# Side-chain edits in a minibinder against a Schlafen AlbA-2 protein

The target is a Schlafen AlbA-2 domain-containing protein from Pseudomonadota.

Target sequence: MSLIYAAIGGAIGLGFGVYHVRLVHERSRVRFLERELNEELPLLIARGESEQLEFKSSFRWDRRQEKVNRSLQQVIVKTLAGFLNQEGGTLLIGVEDDGSIAGIEADMQTLKPANQDGFERLLMDTAKEGLGGHACALIHCRFHKLEEKIVCRVIVEKSLEPIYFSEGSVARFMLRAGNSTRELDVREAQAYLQHRGKVSI

Starting binder sequence: SAEERRRSVREAERDIREMKEELARRAPSLSPNPKAALIWHIAVAENILAKRDDGGLSPENQRKARRVYARFMEVLREARQQ

Predicted complex (target, then binder):
Amino acid sequence: MSLIYAAIGGAIGLGFGVYHVRLVHERSRVRFLERELNEELPLLIARGESEQLEFKSSFRWDRRQEKVNRSLQQVIVKTLAGFLNQEGGTLLIGVEDDGSIAGIEADMQTLKPANQDGFERLLMDTAKEGLGGHACALIHCRFHKLEEKIVCRVIVEKSLEPIYFSEGSVARFMLRAGNSTRELDVREAQAYLQHRGKVSI
Amino acid sequence: SAEERRRSVREAERDIREMKEELARRAPSLSPNPKAALIWHIAVAENILAKRDDGGLSPENQRKARRVYARFMEVLREARQQ
Repeated sequence: MSLIYAAIGGAIGLGFGVYHVRLVHERSRVRFLERELNEELPLLIARGESEQLEFKSSFRWDRRQEKVNRSLQQVIVKTLAGFLNQEGGTLLIGVEDDGSIAGIEADMQTLKPANQDGFERLLMDTAKEGLGGHACALIHCRFHKLEEKIVCRVIVEKSLEPIYFSEGSVARFMLRAGNSTRELDVREAQAYLQHRGKVSI
Repeated sequence: SAEERRRSVREAERDIREMKEELARRAPSLSPNPKAALIWHIAVAENILAKRDDGGLSPENQRKARRVYARFMEVLREARQQ
């Protein structure tokens, strides 16, 4: 009789614990997204690049070579992985390193359809290919017009699980560090993930 | 020329100082959107100036600096009419 009551009480306690952890996580996620969506784009750009903010002038259009350069797409996916594995962040596509607006119009002209829908579709497909389908649920695109040009704001939530960048048969662990994204080797990645787990406890 | 490039740095420094003074004077009466745009243009101008080297600003960066200043003044003028 008393063992049955203890088991019921234990199950109820565990249920509340799981519910509480999920609730806190979801509230933290909502606050992050609300903050990122509410910040005015000019003020965000004025702050400059940081661990949680990166500018890229284009997605795939190489302005110097005047052609599509798929290596640019891979750099962007690595940047997304770095944010996912760190504290999240925002990638602005169509913004130059000095904060002036390049726009994504040249990128869009390389796409079918040559518009924002085509841009978002390719960005998300490229991210899915390199990072997996579950990572895409943490990546959110918004389009803004600034100085008569279009900027893509890519808001990236942090991932509770490690996200690996896949290129062919090789999986790499990317991490946002300062203003850049770096690849960690196996030992570094294990150390980082172990520390991150202890902090979250 | 070297003199022309050094003059471009002095001009950019003067223009940034002017923009900051105008923003400071106007900030209490500006609505949020124009104010944000003015802050942003100053930041761009400062980032362009930071790219100077021994000889000053490149022709491309001189052009960008002039464009940013002109845009700042246009945004300011439009905001004053509201």

All structures and outcomes here are computed rather than measured, and real binding may differ.

## The acidic loops and the central pocket

Is the I48N/R71N mutant predicted to bind better than the starting design, worse, or the same?

Prediction: Far worse. In the starting binder, Ile48 on helix 2 rests against the target's Asp98, and Arg71 on helix 3 forms a salt bridge with the target's Glu147. The mutant cannot be placed reliably on the target. Losing a nonpolar surface, a positive charge or both could be responsible.

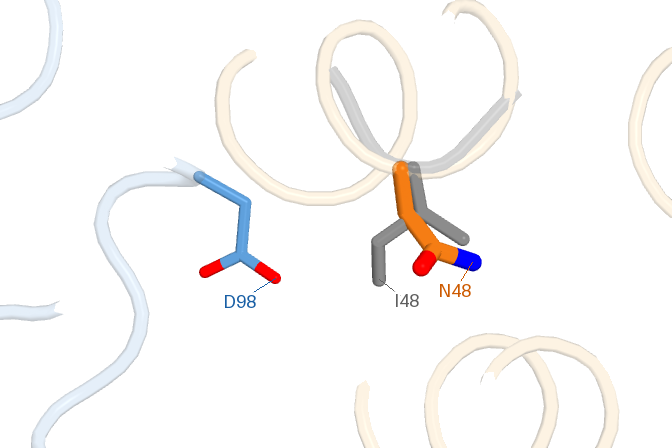
I48N beside the target's Asp98, overlaid on the earlier design's pose, with the old side chain gray, the new one orange and the target blue. The close-ups each come from a single predicted structure, whose polar contacts are dashed; only those that persist from model to model count as bonds in the text.

Up, down, or flat: predicted binding after H41N/K64Q?

Prediction: Far down. The binder's His41 only grazes the target's Glu147, but its Lys64 pairs with both Glu96 and Asp98 in an acidic target loop. No dependable complex emerges for the mutant. Neutral glutamine cannot keep those salt bridges, making K64Q the likelier cause, though H41N may contribute.

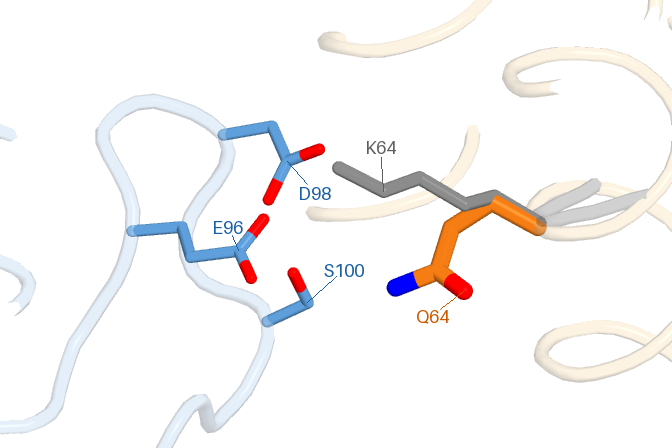
K64Q overlaid on the earlier pose, with the target's Glu96, Asp98 and Ser100.

Does W40I/I48R raise, lower, or preserve predicted binding?

Prediction: It lowers it greatly. The binder's Trp40 sits in a pocket lined by the target's Pro42, Ile45, Ile101, Leu146 and Glu147, and hydrogen-bonds to the target backbone at Gly99. Isoleucine offers neither the broad ring nor its hydrogen-bond donor. That may explain why the mutant finds no clear pose, although Arg48 also replaces a packing residue on the binder.

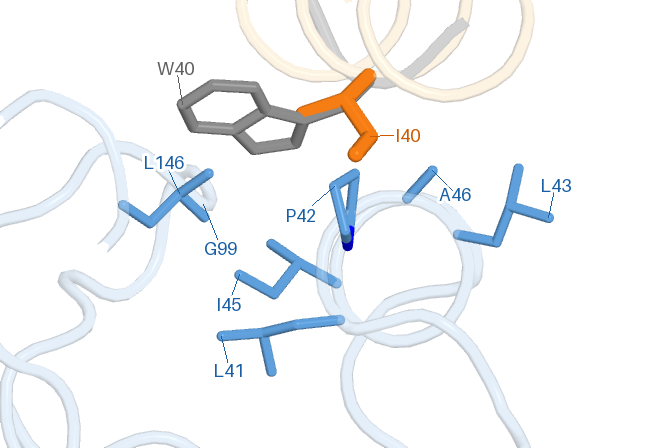
W40I overlaid on the earlier pose, among target residues including Pro42, Ile45, Gly99 and Leu146.

## Around the target's Glu147 and Leu43

If we make A37R/R71Y, do we lose predicted affinity?

Prediction: No, we gain it. The binder's Arg37, like the alanine before it, only brushes the target's Pro42. Binder position 71 trades its salt bridge with the target's Glu147 for tyrosine packing on the same residue, and the binder's His41 gains a hydrogen bond to it. This rearrangement may account for the gain. Both edits carry forward in the best design so far.

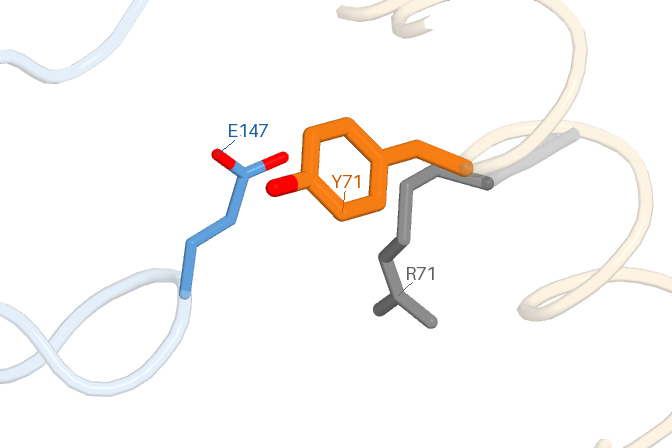
R71Y beside the target's Glu147.

Is the A36L mutant predicted to bind better than the best design so far, worse, or the same?

Prediction: Far worse. The binder's Ala36, on helix 2, lies against Leu43 in a target helix. With leucine as the only edit, the binder no longer docks convincingly. The helices probably approach so closely here that a methyl group fits and a larger side chain crowds them.

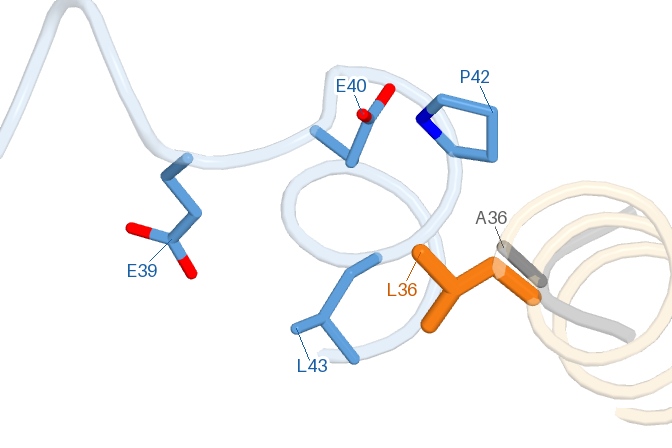
A36L with the target's Glu39, Glu40, Pro42 and Leu43.

Up, down, or flat: expected binding after Y71N?

Prediction: About flat. The binder's Asn71 hydrogen-bonds to the target's Glu147 in place of tyrosine's packing, and the binder's Arg37 gains a salt bridge to that glutamate. The exchanges appear to balance, and Tyr71 stays. This casts suspicion on I48N in the first mutant, although that binder had no Arg37 to compensate.

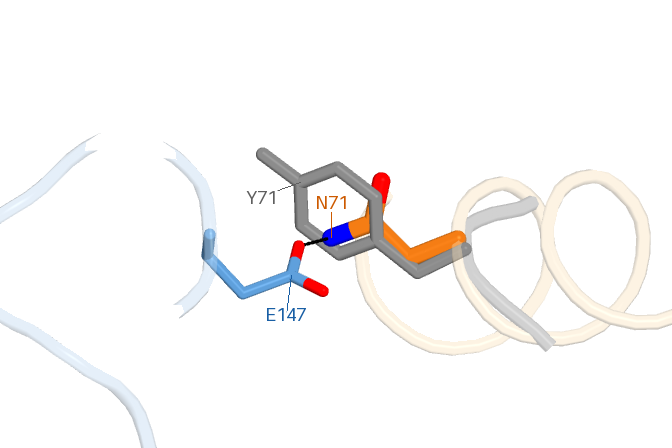
Y71N beside the target's Glu147.

Does A36T/V44M raise, lower, or preserve modelled binding?

Prediction: It lowers it sharply. Beforehand, the binder's Ala36 meets the target's Leu43, and its Val44 lies against the target loop at Gly99 and Ser100. Afterwards, the binder's placement is uncertain. Both edits add bulk at close contacts, so crowding is plausible, as with A36L, but their effects cannot be separated.

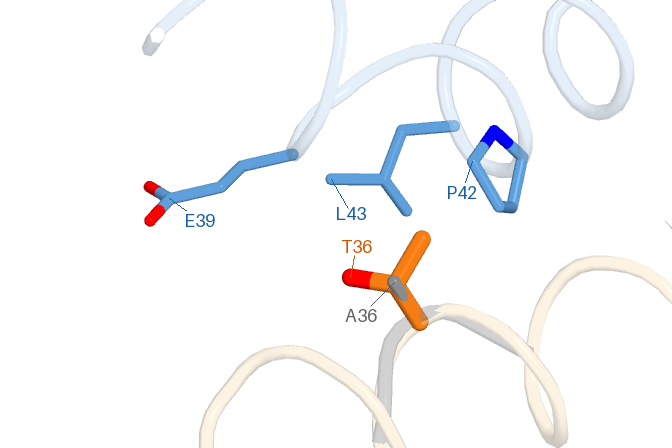
A36T overlaid on the earlier pose, with the target's Glu39, Pro42 and Leu43.

## The target loop from Glu96 to Asp98

If we make K51R/V68T, do we lose predicted affinity?

Prediction: No, we gain it. The binder's Arg51 keeps lysine's salt bridge to the target's Asp97 and adds packing against the neighbouring Asp98, as suits its broad, flat charged group. Binder position 68 makes no lasting target contact with either side chain. Elsewhere in the binder, Arg37 gains a salt bridge and His41 gains packing, both with the target's Glu147, while Ile48 loses its contact with the target's Asp98. Neither edit can take sole credit, and both carry forward.

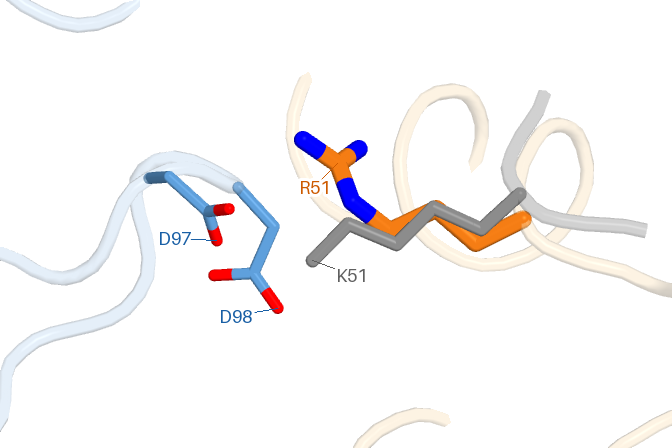
K51R with the target's Asp97 and Asp98.

Is the R37I/R51K mutant expected to bind better than the best design so far, worse, or the same?

Prediction: Far worse. The binder's Ile37 still touches the target's Pro42, but the target's Glu147 loses its salt bridge to binder position 37 and its packing with the binder's His41. The binder's Lys51 pairs with the target's Asp97 and Asp98, yet lacks arginine's packing. The extra salt bridge apparently cannot make up for the combined losses.

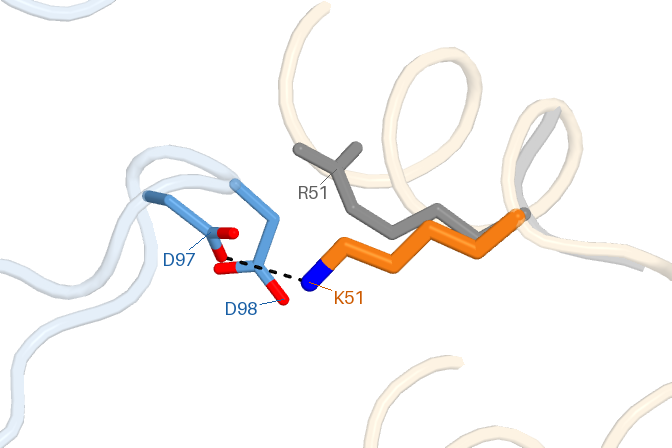
R51K with the target's Asp97 and Asp98.

Up, down, or flat: predicted binding after P32V/K64V?

Prediction: Far down. Valine at binder position 64 removes the charge that pairs with the target's Glu96 and Asp98, and the mutant has no well-defined pose. The binder's Pro32 makes no persistent target contact, but it may shape the start of helix 2, so replacing it could also matter.

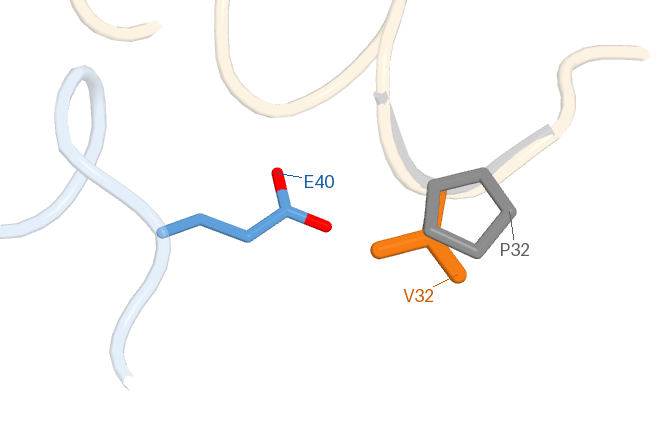
P32V overlaid on the earlier pose, with the target's Glu40.

Does R51P/Y71K raise, lower, or preserve expected binding?

Prediction: It lowers it greatly. The binder gives up Arg51, which engages the target's Asp97 and Asp98, and Tyr71, which leans on the target's Glu147. No reliable complex results. Proline is the stronger suspect, since it removes a charge and tends to disrupt helices, while binder position 71 accepts several side chains. Lysine there is not tested alone, however.

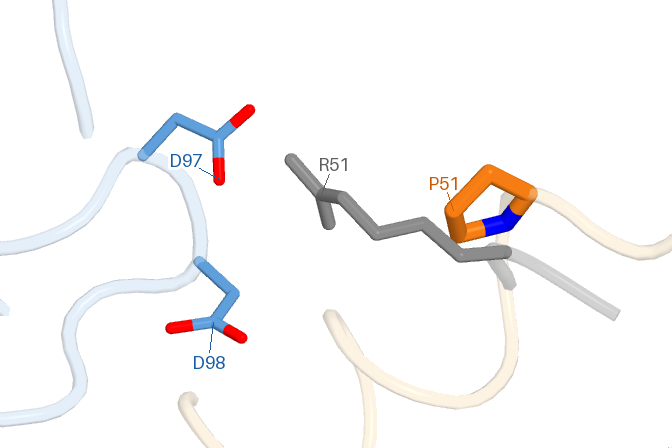
R51P overlaid on the earlier pose, with the target's Asp97 and Asp98.

If we make P32K/K64L, do we lose predicted affinity?

Prediction: Yes, it falls steeply. Leucine cannot replace the salt bridges from the binder's Lys64 to the target's Glu96 and Asp98, and the mutant docks uncertainly despite a new lysine at binder position 32. Glutamine, valine and leucine at position 64 all accompany large losses. This suggests that the charge matters, though each comes with a second edit.

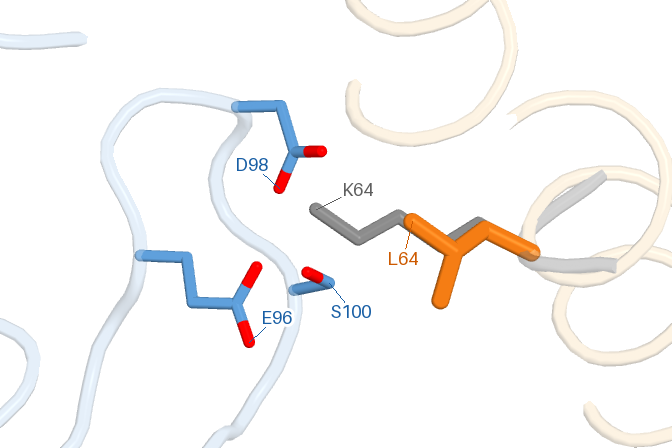
K64L overlaid on the earlier pose, with the target's Glu96, Asp98 and Ser100.

## The hydrophobic patch and its edges

Is the N33I/I39H mutant predicted to bind better than the best design so far, worse, or the same?

Prediction: Far worse. The binder's Asn33 lies just within reach of the target's Glu40, and its Ile39 packs against the target's Leu43. The edits put a nonpolar group near an acid and a polar ring near a leucine. Either mismatch could explain why this mutant cannot be confidently positioned.

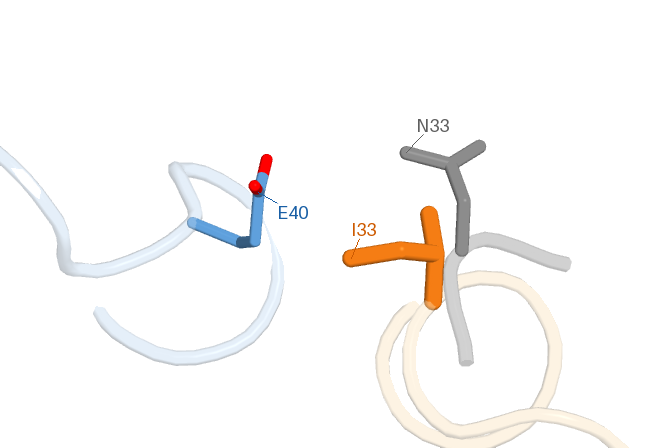
N33I beside the target's Glu40.

Up, down, or flat: modelled binding after W40Y?

Prediction: Roughly flat. The binder's Tyr40 keeps contact with the target's Pro42, Ile45, Ile101 and Leu146, and preserves the hydrogen bond to the target backbone at Gly99 while adding packing there. Binder positions 37, 40 and 41 lose contacts with the target's Glu147, and position 37 also leaves the target's Pro42, at little net cost. An aromatic ring with a donor seems sufficient for this pocket. Trp40 is retained.

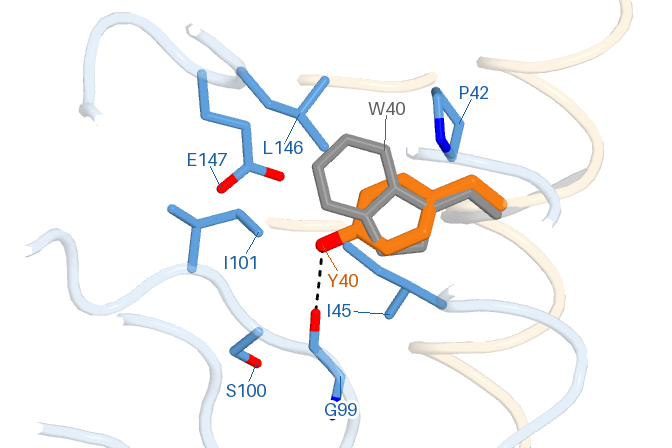
W40Y among target residues including Pro42, Ile45, Gly99, Ile101 and Leu146.

Does A36V/I39V raise, lower, or preserve predicted binding?

Prediction: It lowers it greatly. The binder's Val36 touches the target's Pro42 as well as Leu43, but its shorter Val39 no longer holds that leucine. The binder's Arg37 also loses its packing on the target's Pro42, while its Ile48 regains the target's Asp98. Extra bulk at binder position 36 and reduced reach at 39 may together spoil the fit.

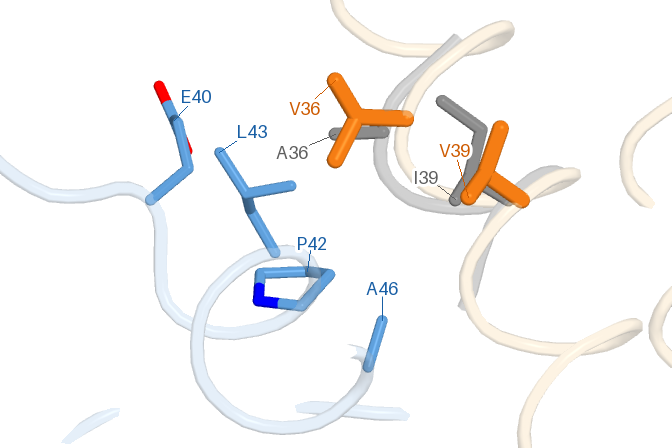
A36V/I39V with the target's Glu40, Pro42, Leu43 and Ala46.

If we make R67E, do we lose expected affinity?

Prediction: No, we gain it. Arg67, on the binder's helix 3, only skims the target's Ser100, and the new glutamate makes no consistent target contact. The contacts do not explain the gain, although a better charge balance within this arginine- and lysine-rich helix is one possibility. R67E carries forward.

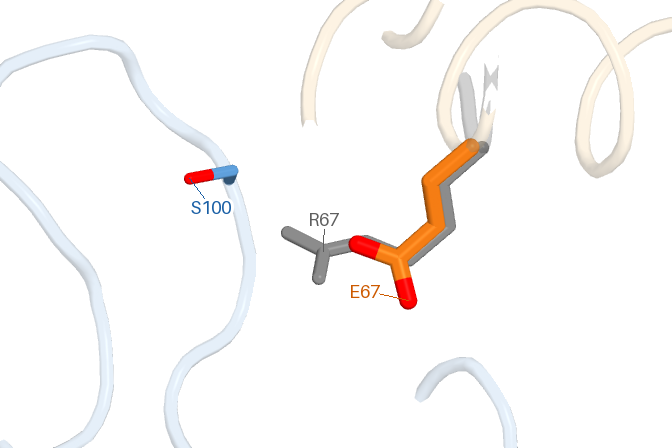
R67E with the target's Ser100.

Is the I39E mutant predicted to bind better than the best design so far, worse, or the same?

Prediction: Worse. The binder's Ile39 rests on the target's Leu43, whereas glutamate there makes no stable contact. A carboxylate is a poor partner for leucine, so lost hydrophobic packing is the likely cause. Ile39 stays.

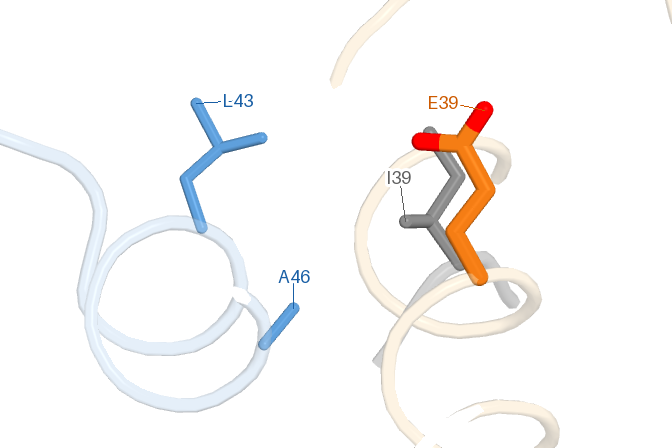
I39E with the target's Leu43 and Ala46.

## The whole interface

The best design overall is A37R/K51R/R67E/V68T/R71Y. It is predicted to bind far better than the start, with a confidently modelled interface.

Final binder sequence: SAEERRRSVREAERDIREMKEELARRAPSLSPNPKARLIWHIAVAENILARRDDGGLSPENQRKARETYAYFMEVLREARQQ

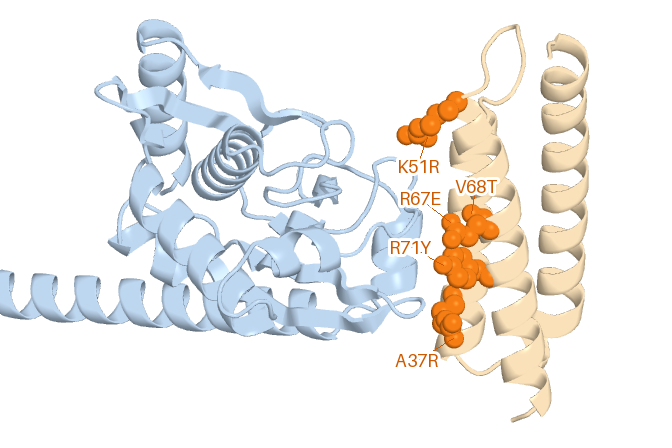
The final complex, with the target pale blue, the binder pale orange and side chains that differ from the start as orange spheres.

The predictions favor a binder whose helix 2 fits closely against the target's hydrophobic patch. Binder position 40 suits tryptophan or tyrosine, which fills the pocket and hydrogen-bonds to the target backbone at Gly99. The target's Leu43 is best met by a small alanine at binder position 36 and a nonpolar isoleucine at 39. The binder's Ala43, Val44 and Asn47 extend this face over the target's Ala46 and its loop from Asp98 to Ser100, though none is tested alone.

Around that core, the predictions favor positive charges facing the target's acids: the binder's Arg51 at Asp97, its Lys64 at Glu96 and Asp98, and its Arg37 at Glu147. The binder's His41 and Tyr71 also engage that last glutamate, with asparagine serving about as well at 71. Just outside the interface, glutamate is favored over arginine at binder position 67.

The predictions argue most directly against bulk at binder position 36 and a negative charge at 39. With less certainty, because the evidence comes from paired edits, they also discourage a neutral residue at 64, a nonaromatic one at 40 and proline at 51.